The target was a DUF3795 domain-containing protein: MNKKSPIKPILIAYCGMNCAICFGYLRKKNKCPGCRSRKNISKPNSCYKCKIVVCSKRNTNGYKFCFSCGRHCLRLKQLDKRYRTKYNMSMLENLADIKRLGIKKFVKNEIKRWTCKKCGGTICVHKKYCYSCGK

The starting binder was a nanobody (VHH) of 117 residues: EVQLVESGGGLVQPGGSLRLSCVGSGRGLSRYRMGWYRQAPGQEPEFLARIRFNGFTDYADSVKGRFTISRDLAKSTVYLQMDYLKPEDTAVYYCNAEDVYEGSNAWGQGTQVTVSS

The site was mostly helical. The target's acidic E93 and D97 lay among its basic K77, R84, R100, K105 and R113, while its L92 and W114 offered nonpolar surface and its N88 sat in a loop. The nanobody met this site with all three CDR loops and some framework. Numbering is sequential along each chain and follows no antibody scheme. All structures and outcomes here were computed, and none came from an assay.

The first candidate made the edits R52G/Y101W. In CDR2, R52 had formed salt bridges with target E93 and D97 and a hydrogen bond with target N94; in CDR3, Y101 had rested on target K77 and L92. The prediction marked R52G/Y101W as probably a worse binder. No reliable pose emerged. Losing the arginine's polar network was a plausible cause, though the bulkier tryptophan may have contributed.

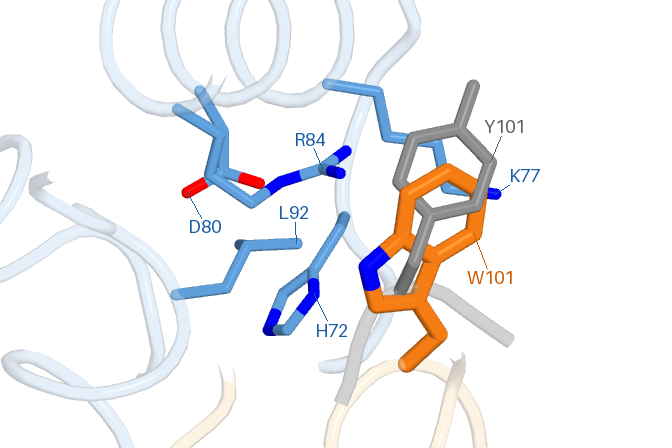
Y101W is shown near target K77, D80, R84 and L92, with the old side chain gray, the new one orange and target residues blue. Throughout, dashed lines are the polar contacts of just the one model drawn; only those that persist from model to model count as bonds in the text.

Next came F53L/V100P. F53 in CDR2 had lain against target R84, its backbone hydrogen-bonded to target E93, and V100 in CDR3 had touched target L92 and E93. The pair was notable for greatly impairing predicted binding. The binder could not be placed with confidence. Leucine may have been a poor substitute for a flat ring against arginine, or proline may have distorted CDR3.

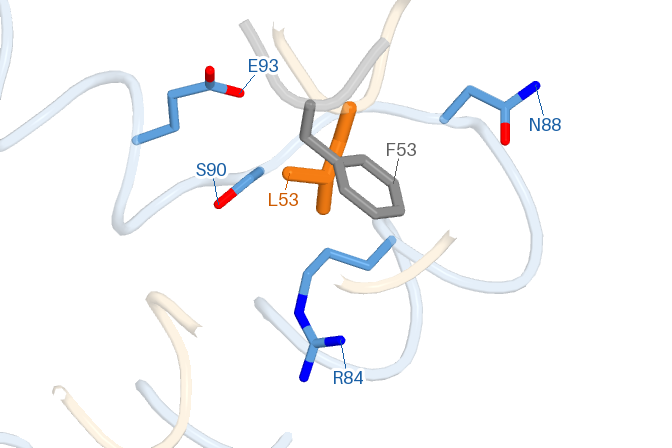
F53L is shown with target R84, N88, S90 and E93.

R33Y/N54H replaced a CDR1 arginine that had touched target E93 and paired with target D97, and a CDR2 asparagine that had hydrogen-bonded to the backbone of target N88. With these edits, the modelled binder appeared to hold the target far less tightly. Its position was uncertain, but either new ring could have crowded the interface.

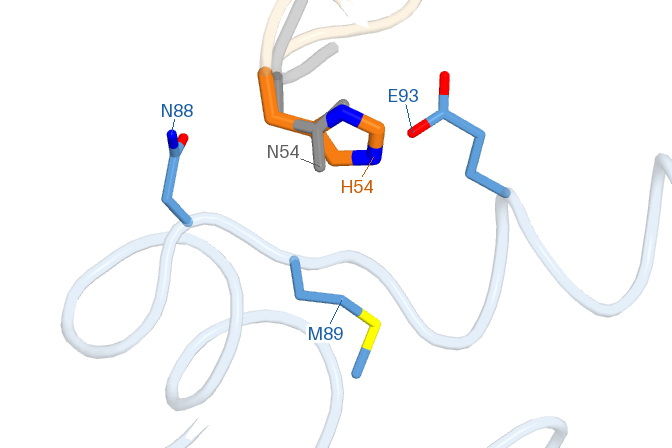
N54H is laid onto the earlier design's pose beside target N88, M89 and E93.

F56P/D58T altered CDR2, where F56 had leaned on target R113 and W114, and D58 had formed a salt bridge with that same arginine. The computed interface was plausibly less stable afterward. Although no dependable pose resulted, the loss of both an aromatic ring and a negative charge beside target R113 offered a likely reason.

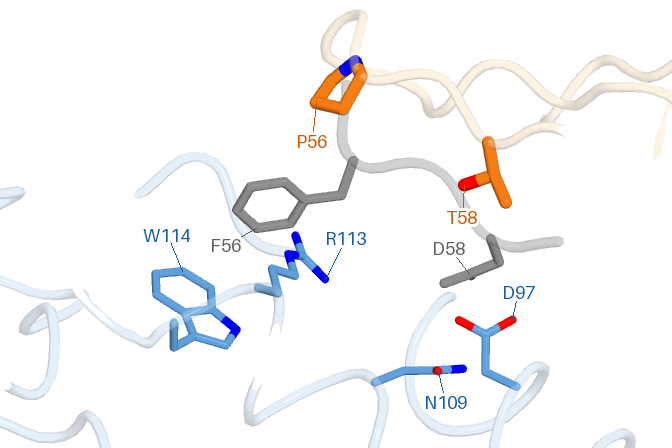
F56P/D58T is shown with target D97, N109, R113 and W114.

R31Y/D58R changed R31 in CDR1, which had only grazed target R84, and reversed the charge of D58, which had sat near target D97 while pairing with target R113. Adding these edits was expected to make binding weaker. The new contacts were unresolved, but an arginine at 58 may have turned attraction to target R113 into repulsion.

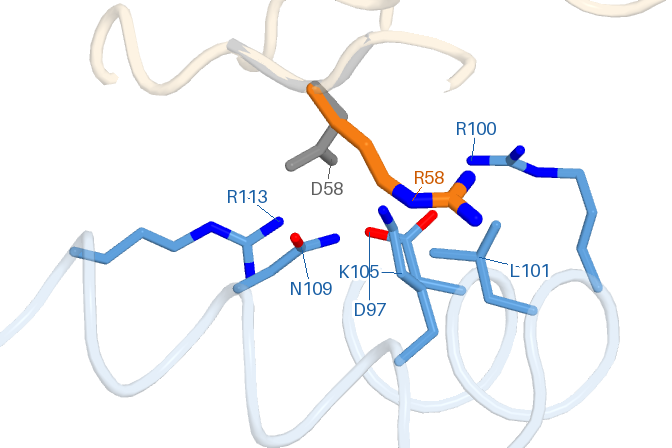
D58R is laid onto the earlier design's pose among target D97, R100, K105 and R113.

R52F/N54D removed the arginine linked to target E93, N94 and D97 and the asparagine that had met target N88. Owing to these edits, the predicted complex weakened. It had no well-defined arrangement. Phenylalanine could not replace the polar bonds, and aspartate could not donate a hydrogen bond to the target backbone, so either might have been responsible.

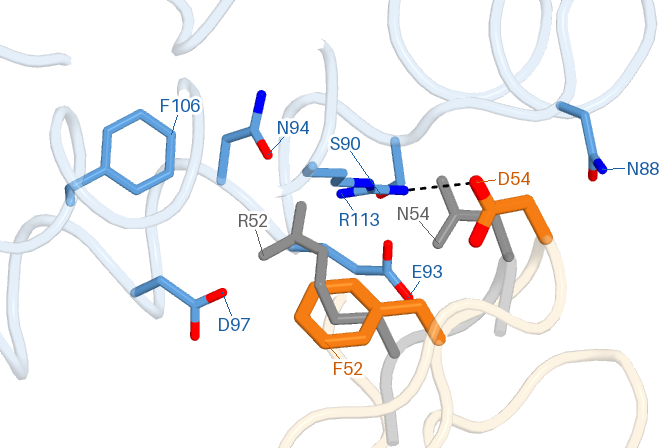
R52F/N54D is shown with target N88, E93, N94, D97 and R113.

R52L/Y101F again replaced the partner of target E93 and D97, and took the hydroxyl off the ring lying on target K77 and L92. The computed verdict was a probably poorer binder, and the starting sequence remained the working design. No trustworthy pose was available, but leucine in a charged pocket seemed a likelier liability than the conservative ring change.

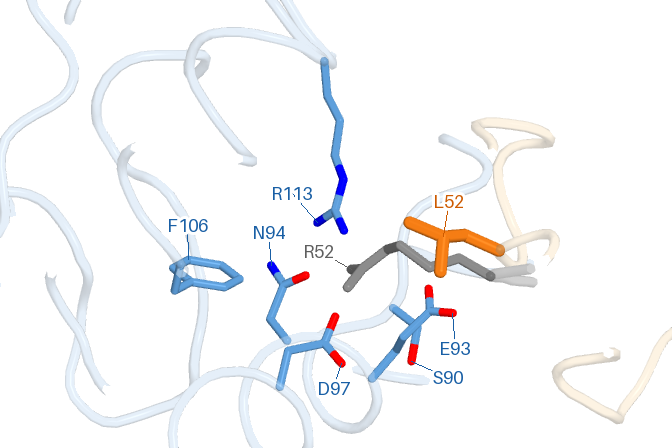
R52L is shown with target E93, N94, D97 and R113.

Y32S/Y101R changed Y32 in CDR1, which had made no lasting target contact, and the tyrosine resting on target K77 and L92. This pair merited attention because it improved predicted binding, and both edits entered the working design. S32 also made no steady contact, while R101 kept both packing partners despite sharing a charge with target K77. Binder R33 gained a salt bridge to target E93, and binder N54 lost its hydrogen bond to target N88. Arginine's long stem apparently stood in for the ring, but the contacts did not clearly explain the gain.

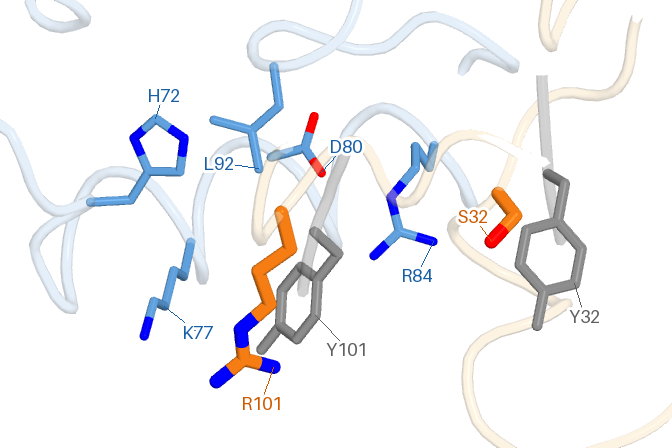
Y32S/Y101R is shown with target K77, D80, R84 and L92.

R33E/F53P reversed the charge that now paired with target E93 and D97, and removed the ring touching target R84, S90 and E93. With this pair, the binder was predicted to bind much less tightly than the working design. It found no convincing placement. Glutamate may have repelled the target's two acids, and proline may have cost packing and bent CDR2.

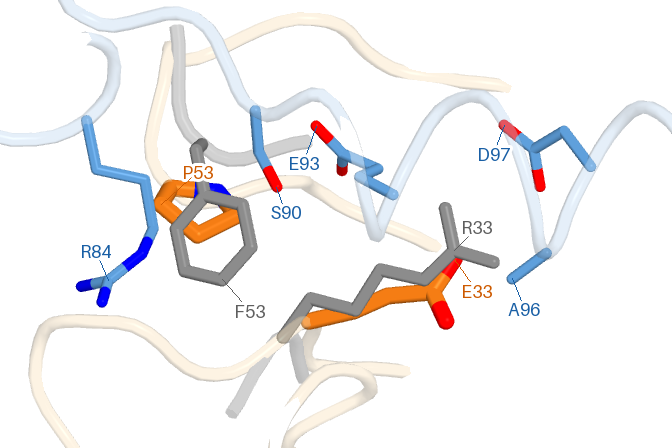
R33E/F53P is laid onto the earlier design's pose near target R84, S90, E93 and D97.

R52D/R101E turned two arginines into acids: the first had bridged to target E93 and D97, and the second had lain along target K77 and L92. The modelled interface was plausibly about as stable as before, and the edits were not kept. D52 sat near the target's acids but formed a salt bridge with target R113. E101 kept its packing and paired with target R84, though close to target D80. Because both spots offered charges of either sign, new pairings probably offset the lost ones.

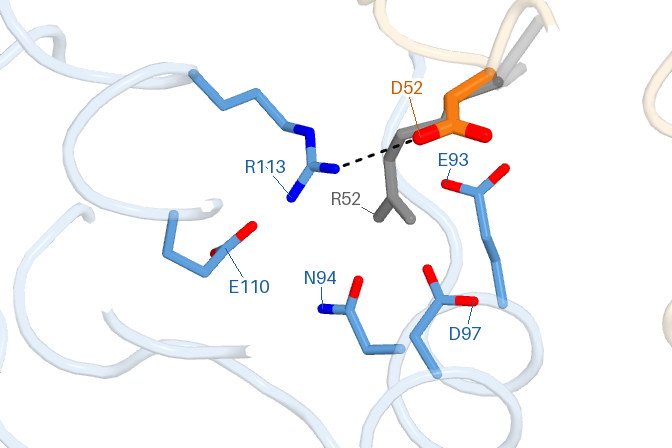
R52D is shown with target E93, N94, D97 and R113.

R50H/F53Y edited R50 in CDR2, which had sat near the like-charged target R100, and the ring against target R84, S90 and E93. Adding them was expected to make little difference to binding, so the working design stood. H50 only brushed target D97 and R100, while Y53 kept the contact with target R84 and the backbone bond to target E93. Framework F47 and D61 picked up target R100 and K105, respectively. Retaining a ring at 53 likely made that change tolerable.

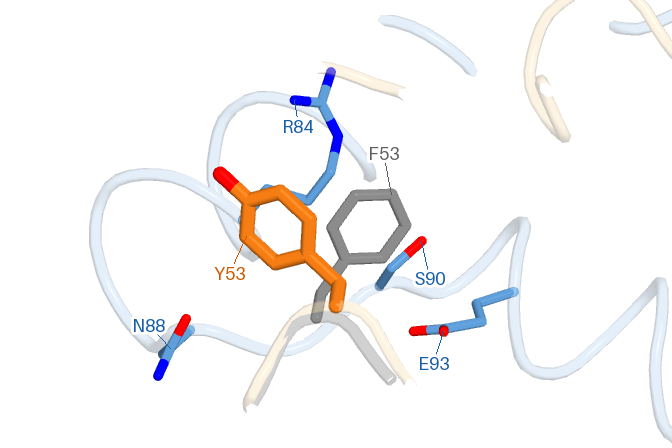
F53Y is shown with target R84, N88, S90 and E93.

R52E/F53D put acids in place of the arginine paired with target E93 and D97 and the neighbouring ring on target R84. As a result, the computed complex weakened sharply. Its geometry was unsettled. Since an acid at 52 had been tolerated once, the lost ring or the doubled negative charge near target E93 seemed the better explanation.

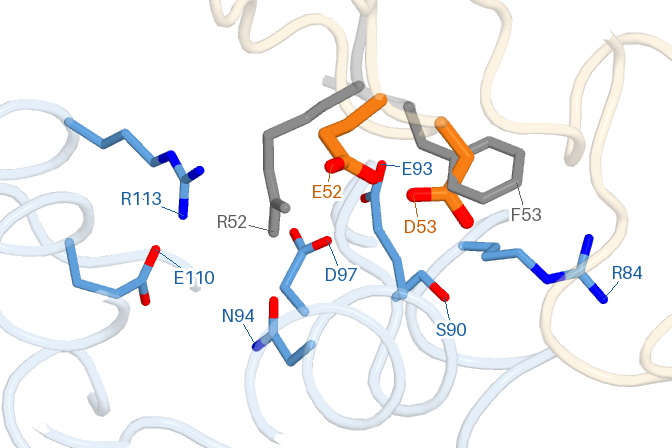
R52E/F53D is laid onto the earlier design's pose near target R84, E93, D97 and R113.

F53G/E98D stripped away the side chain touching target R84, S90 and E93, and shortened a CDR3 acid that had scarcely reached target A96. The prediction pointed to a much worse binder. No firm pose was obtained, but the result fitted the other candidates that had lost the ring at 53, and glycine may also have loosened the loop.

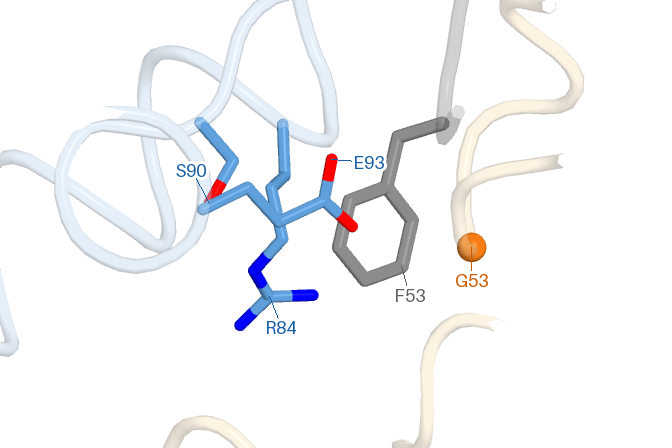
F53G is shown with target R84, S90 and E93.

R33A/E102R trimmed the arginine that had bridged to target E93 and D97 near target R100, and reversed a CDR3 charge with no persistent target contact. The pair stood out for greatly improving predicted binding, and both edits joined the working design. A33 hardly touched target E93, R102 found no steady partner, and the pose shifted. Binder R50 now formed salt bridges with target E93 and D97. Binder R52 lost its bridge to target E93 and its packing on target R113 but settled against target N94, and binder F53 lost its backbone bond. The small alanine may have let R50 reach the acids, although a longer-range effect of E102R could not be excluded.

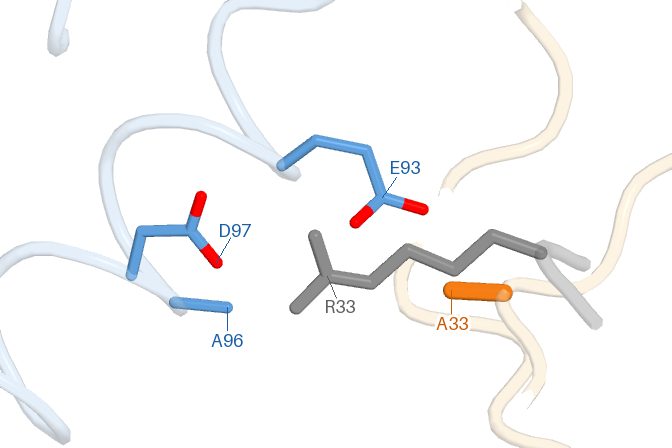
R33A is shown with target E93, A96 and D97.

R50S/R101K followed. In the shifted pose, R50 had held target E93 and D97, while R101 had paired with target D80, hydrogen-bonded to the backbone of target K77 and lain against target K81, R84 and L92. With these edits, the modelled binder appeared to bind far less tightly. S50 merely skimmed target R100, and K101 made only glancing contact with target H72 and L92. New hydrogen bonds from binder F53 and D58 apparently could not make up for two lost arginine networks.

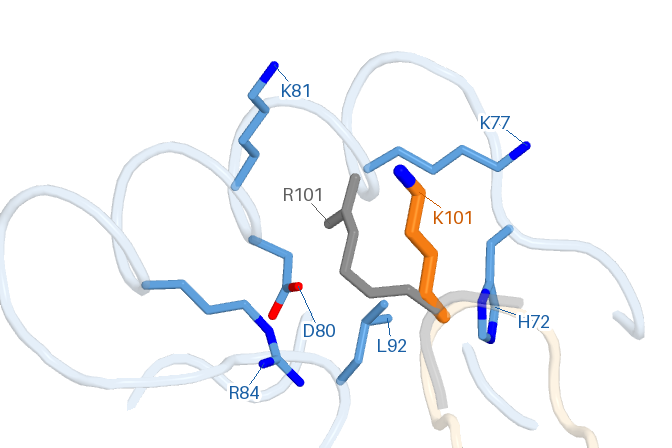
R101K is shown with target H72, K77, D80, K81, R84 and L92.

R52L/F56Y replaced the arginine bonded to target N94 and D97, and added a hydroxyl to the ring against target R113 and W114. Owing to the pair, the predicted complex weakened greatly. No pose could be assigned with confidence. A nonpolar residue at 52 was again the likely problem, though the tyrosine's part was not isolated.

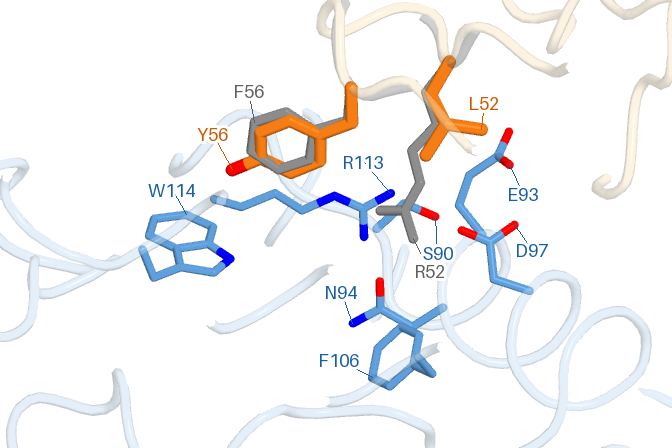
R52L/F56Y is laid onto the earlier design's pose near target E93, N94, D97, R113 and W114.

The best design overall carried Y32S/R33A/Y101R/E102R. It had a confidently modelled interface and was predicted to bind far better than the start.

Its sequence was: EVQLVESGGGLVQPGGSLRLSCVGSGRGLSRSAMGWYRQAPGQEPEFLARIRFNGFTDYADSVKGRFTISRDLAKSTVYLQMDYLKPEDTAVYYCNAEDVRRGSNAWGQGTQVTVSS

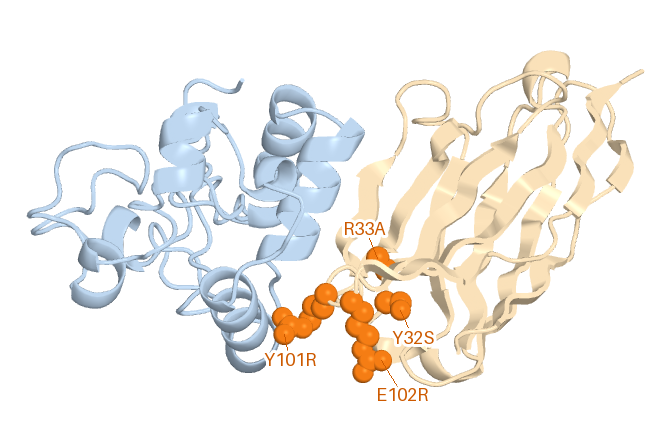
The whole final complex is shown with the target pale blue, the binder pale orange and the side chains that differ from the start as orange spheres.

The predictions favored a binder that met target E93 and D97 with arginines from CDR2, with R50 bridging to both and R52 bonding to target D97 and N94. Aromatic rings flanked this centre: binder F53 covered target R84 and the loop from N88 to S90, and binder F56 lay on target R113 and W114. In CDR3, V100 and R101 covered target L92, with R101 also pairing with target D80. Along the basic edge, binder F47 and D58 engaged target R100, and binder D61 engaged target K105.

Because every edit came in a pair, preferences at single binder positions remained inferences. The predictions favored alanine over arginine, tyrosine or glutamate at 33, phenylalanine or tyrosine at 53, and arginine at 50 and 101 once the pose had shifted. Position 52 seemed to need a side chain able to form a salt bridge, with aspartate tolerated alongside R101E. They disfavored glycine or nonpolar residues at 52, any loss of the ring at 53, replacing the acid at 58, and proline at the contact positions 53, 56 and 100.